The target is a DUF982 domain-containing protein from Ensifer.

Target sequence: MIYTELIWSTPLHINLPNGKEHTVSSVNEAFALVQDGWPRIDGEQYRQCCLTCRAALNGRAPAAVAREHFIAACLEAGAKLSALSPVPPRVTDGTAFSSQHK

Starting antibody Fv, with heavy (HC) and light (LC) chains each numbered sequentially: VH: EVQLVESGAEVKKPGSSVKVSCKASGGTLRGYTISWVRQAPGQGLEWMGRIDPDVNIIRYAQKFQGRVTITADESTSTAYMELSSLRSEDTAVYYCARTEIDSMPKAMDYWGQGTTVTVSS VL: QSALTQPASVSGSLGQSVTISCTGTSSDVGNINYVSWYQQHPGKAPNLMIYDTNRASGVSNRFSGSKSGNTASLTISGLQAEDEADYYCSSKLYNGEVVFGGGTKLTVL

All structures and outcomes here are computed rather than measured, with binding predicted from how a model scores the interface.

HC Arg50His ranks worse than the starting design. The arginine forms a salt bridge with target Asp36, which a shorter, mostly neutral histidine probably cannot maintain. The mutant has no reliable modelled pose to confirm this.

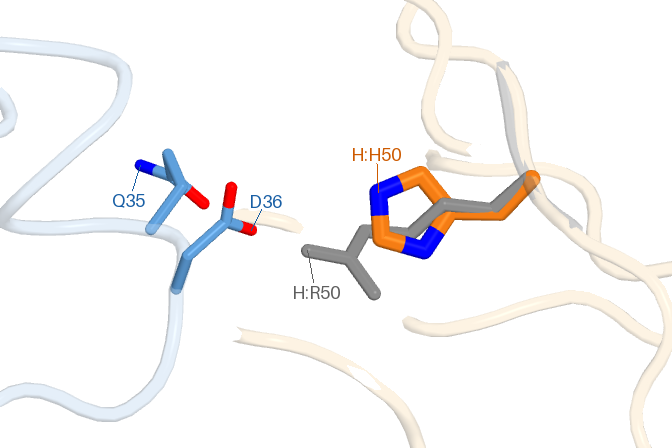
HC Arg50His laid onto the starting pose, with the old side chain in gray, the new one in orange, and target Gln35 and Asp36 in blue. Each close-up shows one of several predicted models, with close polar atoms joined by dashes; the text counts only contacts that most of the models share.

HC Asn56Tyr/HC Lys106Asp/LC Tyr34Val is predicted to impair binding relative to the start. Originally HC Asn56 rests against target Tyr3, HC Lys106 grazes target Gln35 and Tyr46, and LC Tyr34 lies on target Ile41. The new contacts are uncertain. Losing the aromatic cover on that isoleucine may matter, but the three effects cannot be separated.

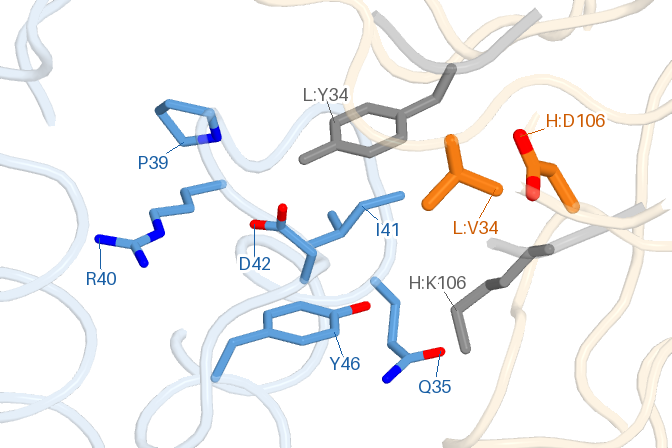
LC Tyr34Val and HC Lys106Asp with target Gln35, Ile41, Asp42 and Tyr46.

HC Arg30Tyr/HC Asp52Val/LC Lys92Glu is superior by the score and becomes the running best. HC Arg30 sits near another positive charge, target Arg60, whereas the tyrosine lies against target Arg54. HC Val52 gives up a salt bridge to that Arg54 for nonpolar contact with target Phe31. At LC 92, a hydrogen bond to the target backbone moves from Gln35 to Gly37.

Elsewhere, HC Lys106 takes over the bond to the target Gln35 backbone, HC Ile57 reaches target Ala32, and HC Asp102 meets target Leu51. Less repulsion and more packing plausibly help, though no single mutation can be credited.

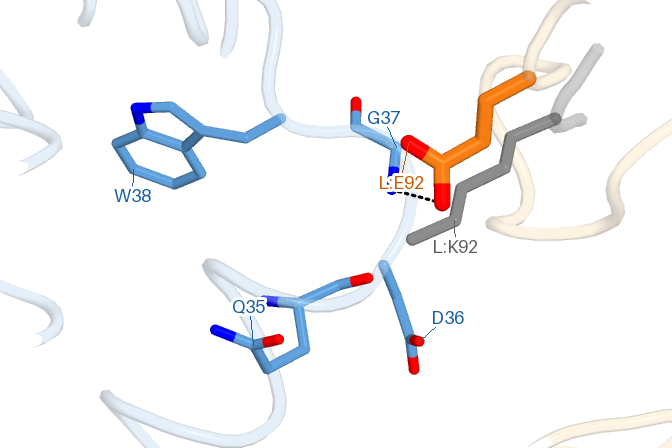
LC Lys92Glu beside target Gln35, Asp36, Gly37 and Trp38.

HC Asp54Gln/LC Glu92Leu ranks far worse than the running best and cannot be placed with confidence. HC Asp54 makes a salt bridge to target Arg54 and a hydrogen bond to target Asn58, and glutamine lacks the charge for the former. A leucine side chain cannot reproduce the bond from LC Glu92 to the target Gly37 backbone. Either loss could contribute.

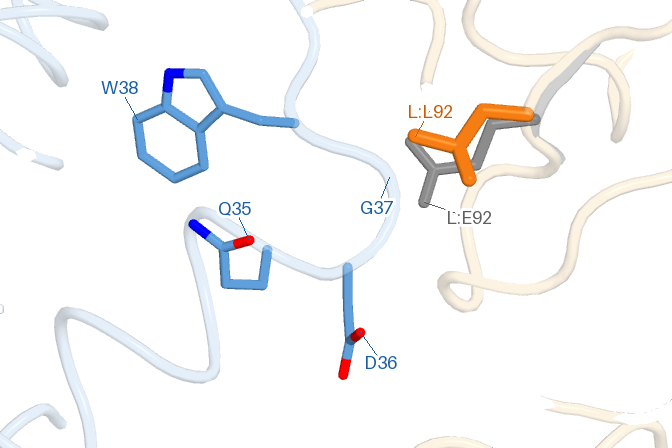
LC Glu92Leu laid onto the earlier pose, with target Gln35 through Trp38.

HC Ile101Asn/LC Asn33Arg/LC Gly96Ala is inferior by the score. HC 101 exchanges contact with target Cys50 for target Gln35. LC 33, previously without a steady partner, just brushes target Asp42, and LC Ala96 presses on target Asp36, which the glycine only skims.

HC Asp54, Val55 and Ile57 gain contacts with target Phe31, Ala32 and Asp36, respectively. However, HC Tyr30 leaves target Arg54, HC Val52 leaves target Phe31, and HC Arg50 loses its bond to the target Gln35 backbone. The rearrangement appears to cost more than it returns.

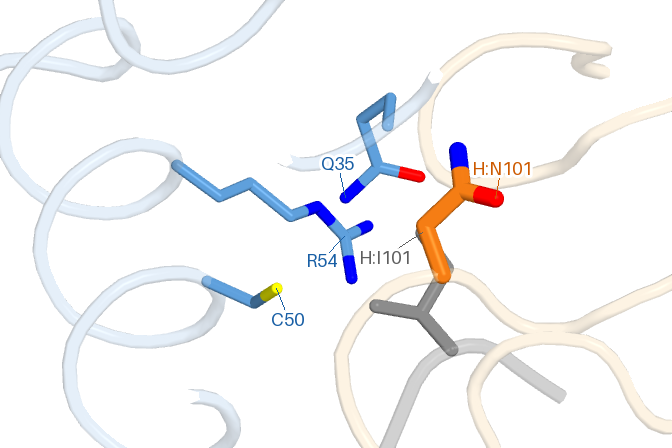
HC Ile101Asn among target Gln35, Cys50 and Arg54.

HC Asp102Val/LC Glu92Arg is computed to be unfavorable. The valine keeps the contact with target Leu51 and adds target Cys50, but the arginine loses the bond to the target Gly37 backbone and makes only glancing contacts. HC Asp54 also loses its bond to target Asn58, and HC Ile57 parts from target Ala32. HC Met104 gains target Asp42, while HC Lys106 shifts from the backbone of target Gln35 to its side chain. The lost hydrogen bonds may outweigh the added packing.

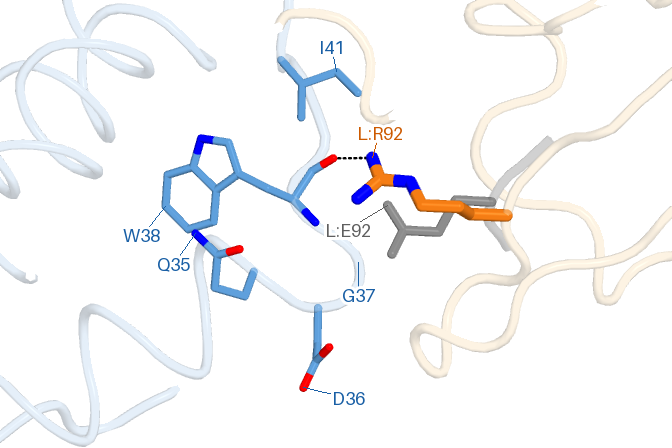
LC Glu92Arg with target Gln35, Asp36, Gly37 and Ile41.

HC Asp54Trp/LC Asn33Asp is predicted to impair binding greatly, and yields no dependable pose. LC Asn33 has no steady target contact, so the likelier cause is the bulky, uncharged tryptophan replacing the carboxylate that engages target Arg54 and Asn58.

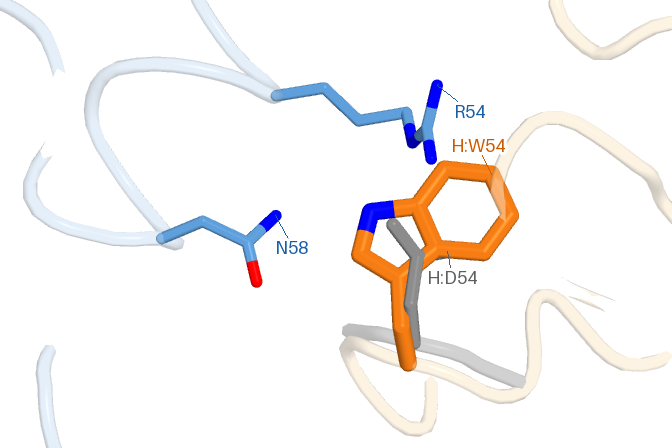
HC Asp54Trp laid onto the earlier pose, beside target Arg54 and Asn58.

HC Arg50Glu/HC Asn56Asp ranks far worse, with its placement unresolved. In the running best, HC Asn56 has no consistent partner, while HC Arg50 pairs with target Asp36 and bonds to the target Gln35 backbone. Glutamate would probably turn that attraction into repulsion. Together with the histidine result, this suggests a need for a long, positive side chain at HC 50.

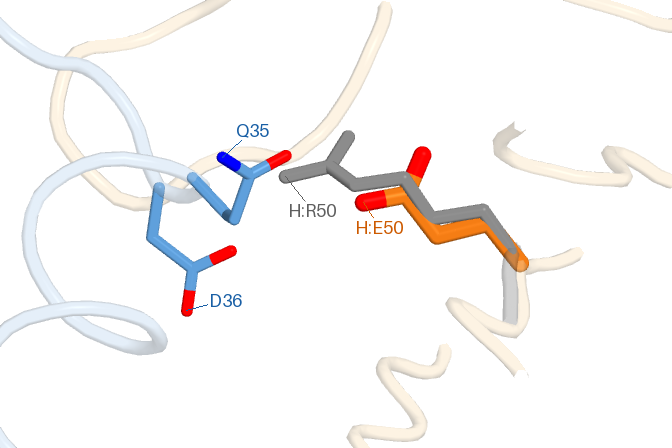
HC Arg50Glu laid onto the earlier pose, beside target Gln35 and Asp36.

HC Tyr30Asp/LC Tyr34Gly/LC Glu92Arg is far inferior by the score. It removes the rings that lie on target Arg54 and Ile41, along with the glutamate that bonds to target Gly37. Without a trustworthy pose, the share of each loss is unknown.

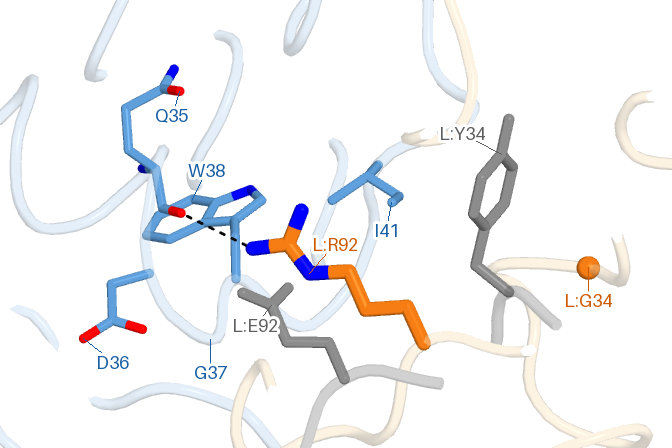
LC Glu92Arg and LC Tyr34Gly with target Gln35 through Trp38 and Ile41.

HC Tyr30Asp/LC Glu92Tyr is computed to be strongly unfavorable, even with LC Tyr34 intact. The side chains contacting target Arg54 and Gly37 are again replaced, and no clear pose emerges. Aspartate might seem suited to the nearby target arginines, but any such attraction fails to rescue this pair.

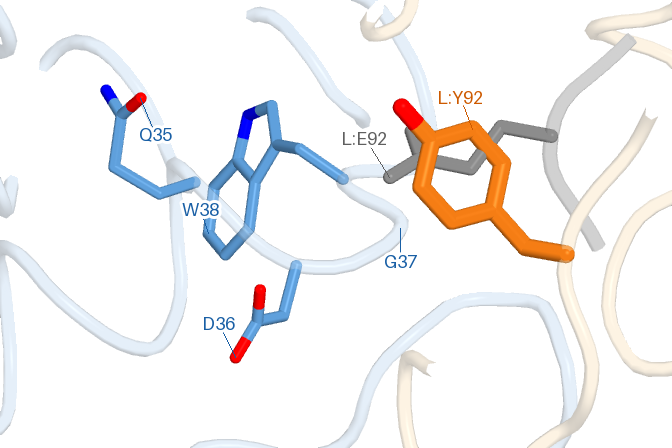
LC Glu92Tyr near target Gln35, Asp36, Gly37 and Trp38.

HC Tyr30Asp/HC Val55Ile/LC Glu92Tyr ranks far worse than the running best and has no reliable placement. HC Val55 sits against target Phe31 and Leu57, and isoleucine preserves its nonpolar character. Since the other two mutations already fare badly together, this says little about the extra bulk.

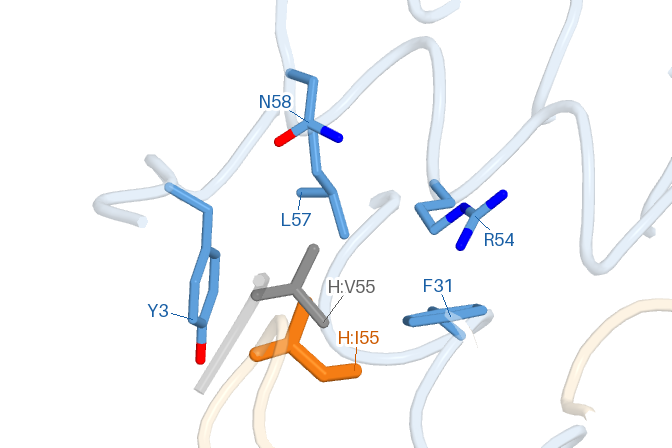
HC Val55Ile with target Tyr3, Phe31, Arg54, Leu57 and Asn58.

HC Pro105Tyr/LC Asn33Gly is predicted to improve binding, and both mutations are carried forward. The proline contacts target Tyr46, whereas the tyrosine lies across target Ile41 and Asp42. LC 33 has no steady contact before or after. HC Asp102 gains packing and a salt bridge with target Arg47, and LC Asp52 is no longer close to the like charge of target Asp42. The new ring is a plausible cause, although the glycine could help by altering its loop.

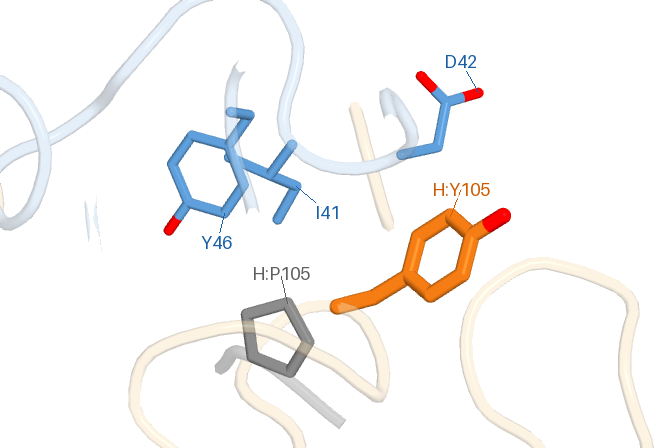
HC Pro105Tyr beside target Ile41, Asp42 and Tyr46.

HC Ile101Thr/HC Asp102Met is far inferior by the score to the new running best. There, HC Ile101 rests on target Phe31 and Arg54, and HC Asp102 contacts target Leu51 and pairs with target Arg47. The mutant's contacts are unresolved, but threonine offers less nonpolar surface and methionine cannot form a salt bridge. This agrees with the earlier mutants that made HC 101 polar or HC 102 neutral.

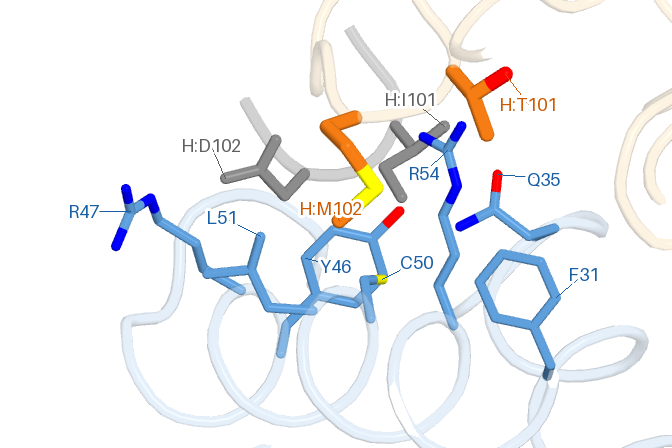
HC Asp102Met and HC Ile101Thr with target Phe31, Arg47, Leu51 and Arg54.

HC Val55Thr/LC Leu93Ile is predicted to impair binding severely, leaving no convincing pose. Threonine is about the size of valine but would bring a hydroxyl against the nonpolar target Phe31 and Leu57. LC Leu93 only grazes target Gly37, though a differently branched side chain there might disturb its loop.

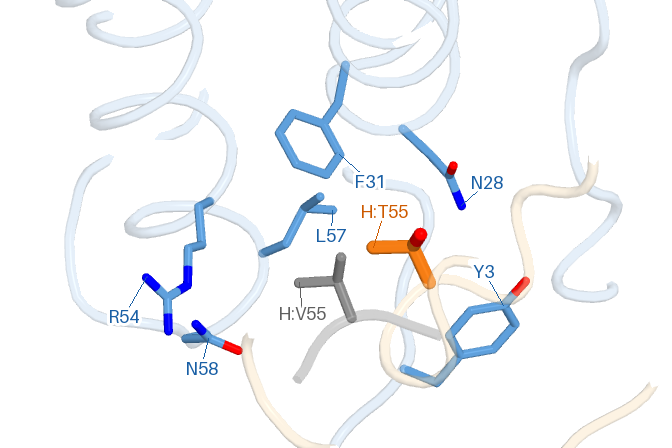
HC Val55Thr with target Phe31, Leu57 and neighboring residues.

HC Ile57Tyr ranks better and becomes the running best. Tyrosine keeps the isoleucine's contacts with target Phe31 and Ala32, extends to target Gln35 and Asp36, and hydrogen-bonds to that aspartate. The gain belongs to this mutation alone, probably because the ring covers more of the helix while the hydroxyl finds a polar partner.

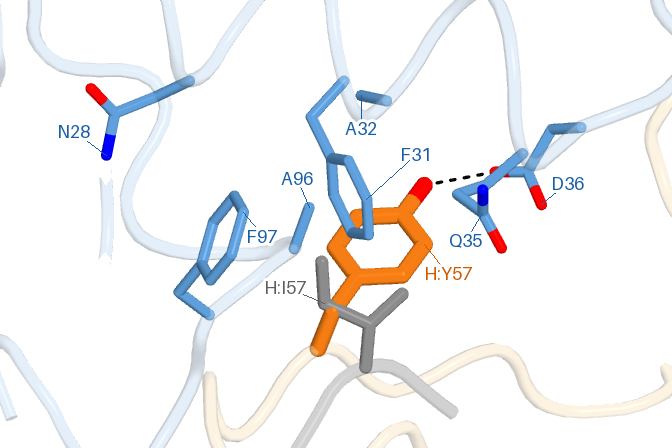
HC Ile57Tyr with target Phe31, Ala32, Gln35 and Asp36.

The overall best carries HC Arg30Tyr/Asp52Val/Ile57Tyr/Pro105Tyr and LC Asn33Gly/Lys92Glu. It ranks far better than the start, and its interface is predicted with confidence.

Final sequences: VH: EVQLVESGAEVKKPGSSVKVSCKASGGTLYGYTISWVRQAPGQGLEWMGRIVPDVNYIRYAQKFQGRVTITADESTSTAYMELSSLRSEDTAVYYCARTEIDSMYKAMDYWGQGTTVTVSS VL: QSALTQPASVSGSLGQSVTISCTGTSSDVGNIGYVSWYQQHPGKAPNLMIYDTNRASGVSNRFSGSKSGNTASLTISGLQAEDEADYYCSSELYNGEVVFGGGTKLTVL

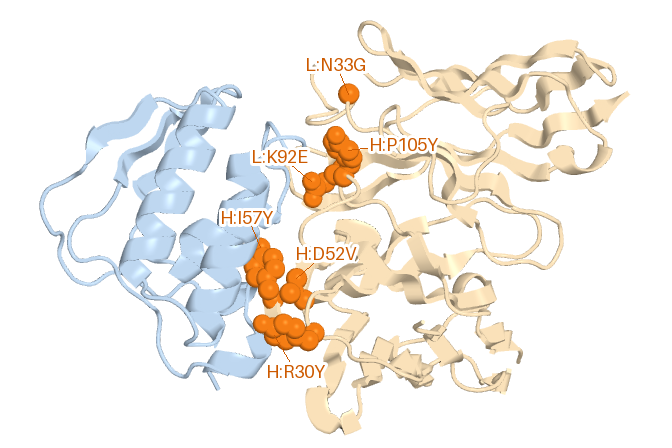
The whole final complex, with the target in pale blue, the binder in pale orange, and side chains that differ from the start as orange spheres.

The predictions favor two charged anchors: arginine at HC 50 for target Asp36, and aspartate at HC 54 for target Arg54 and Asn58. They favor nonpolar side chains at HC 55 and HC 101, around target Phe31. Tyrosines suit sites that mix packing with polar groups: HC 30 at target Arg54 and Arg60, HC 57 from target Phe31 to Asp36, and HC 105 and LC 34 at target Ile41 and Asp42.

HC Lys106, LC Asn31 and LC Glu92 bond to the target backbone at Gln35, Trp38 and Gly37, respectively. Every mutant replacing that glutamate ranks worse, despite its closeness to the like charge of target Asp36. HC Asp102 also appears worth keeping against target Arg47 and Leu51, although its salt bridge is absent from the final model.

The predictions argue against neutralizing or reversing the anchors, putting polar groups on the nonpolar patch, and removing the contacting aromatic rings. Only HC 50 and HC 57 are tested by single mutations, so the other preferences are inferred from combinations.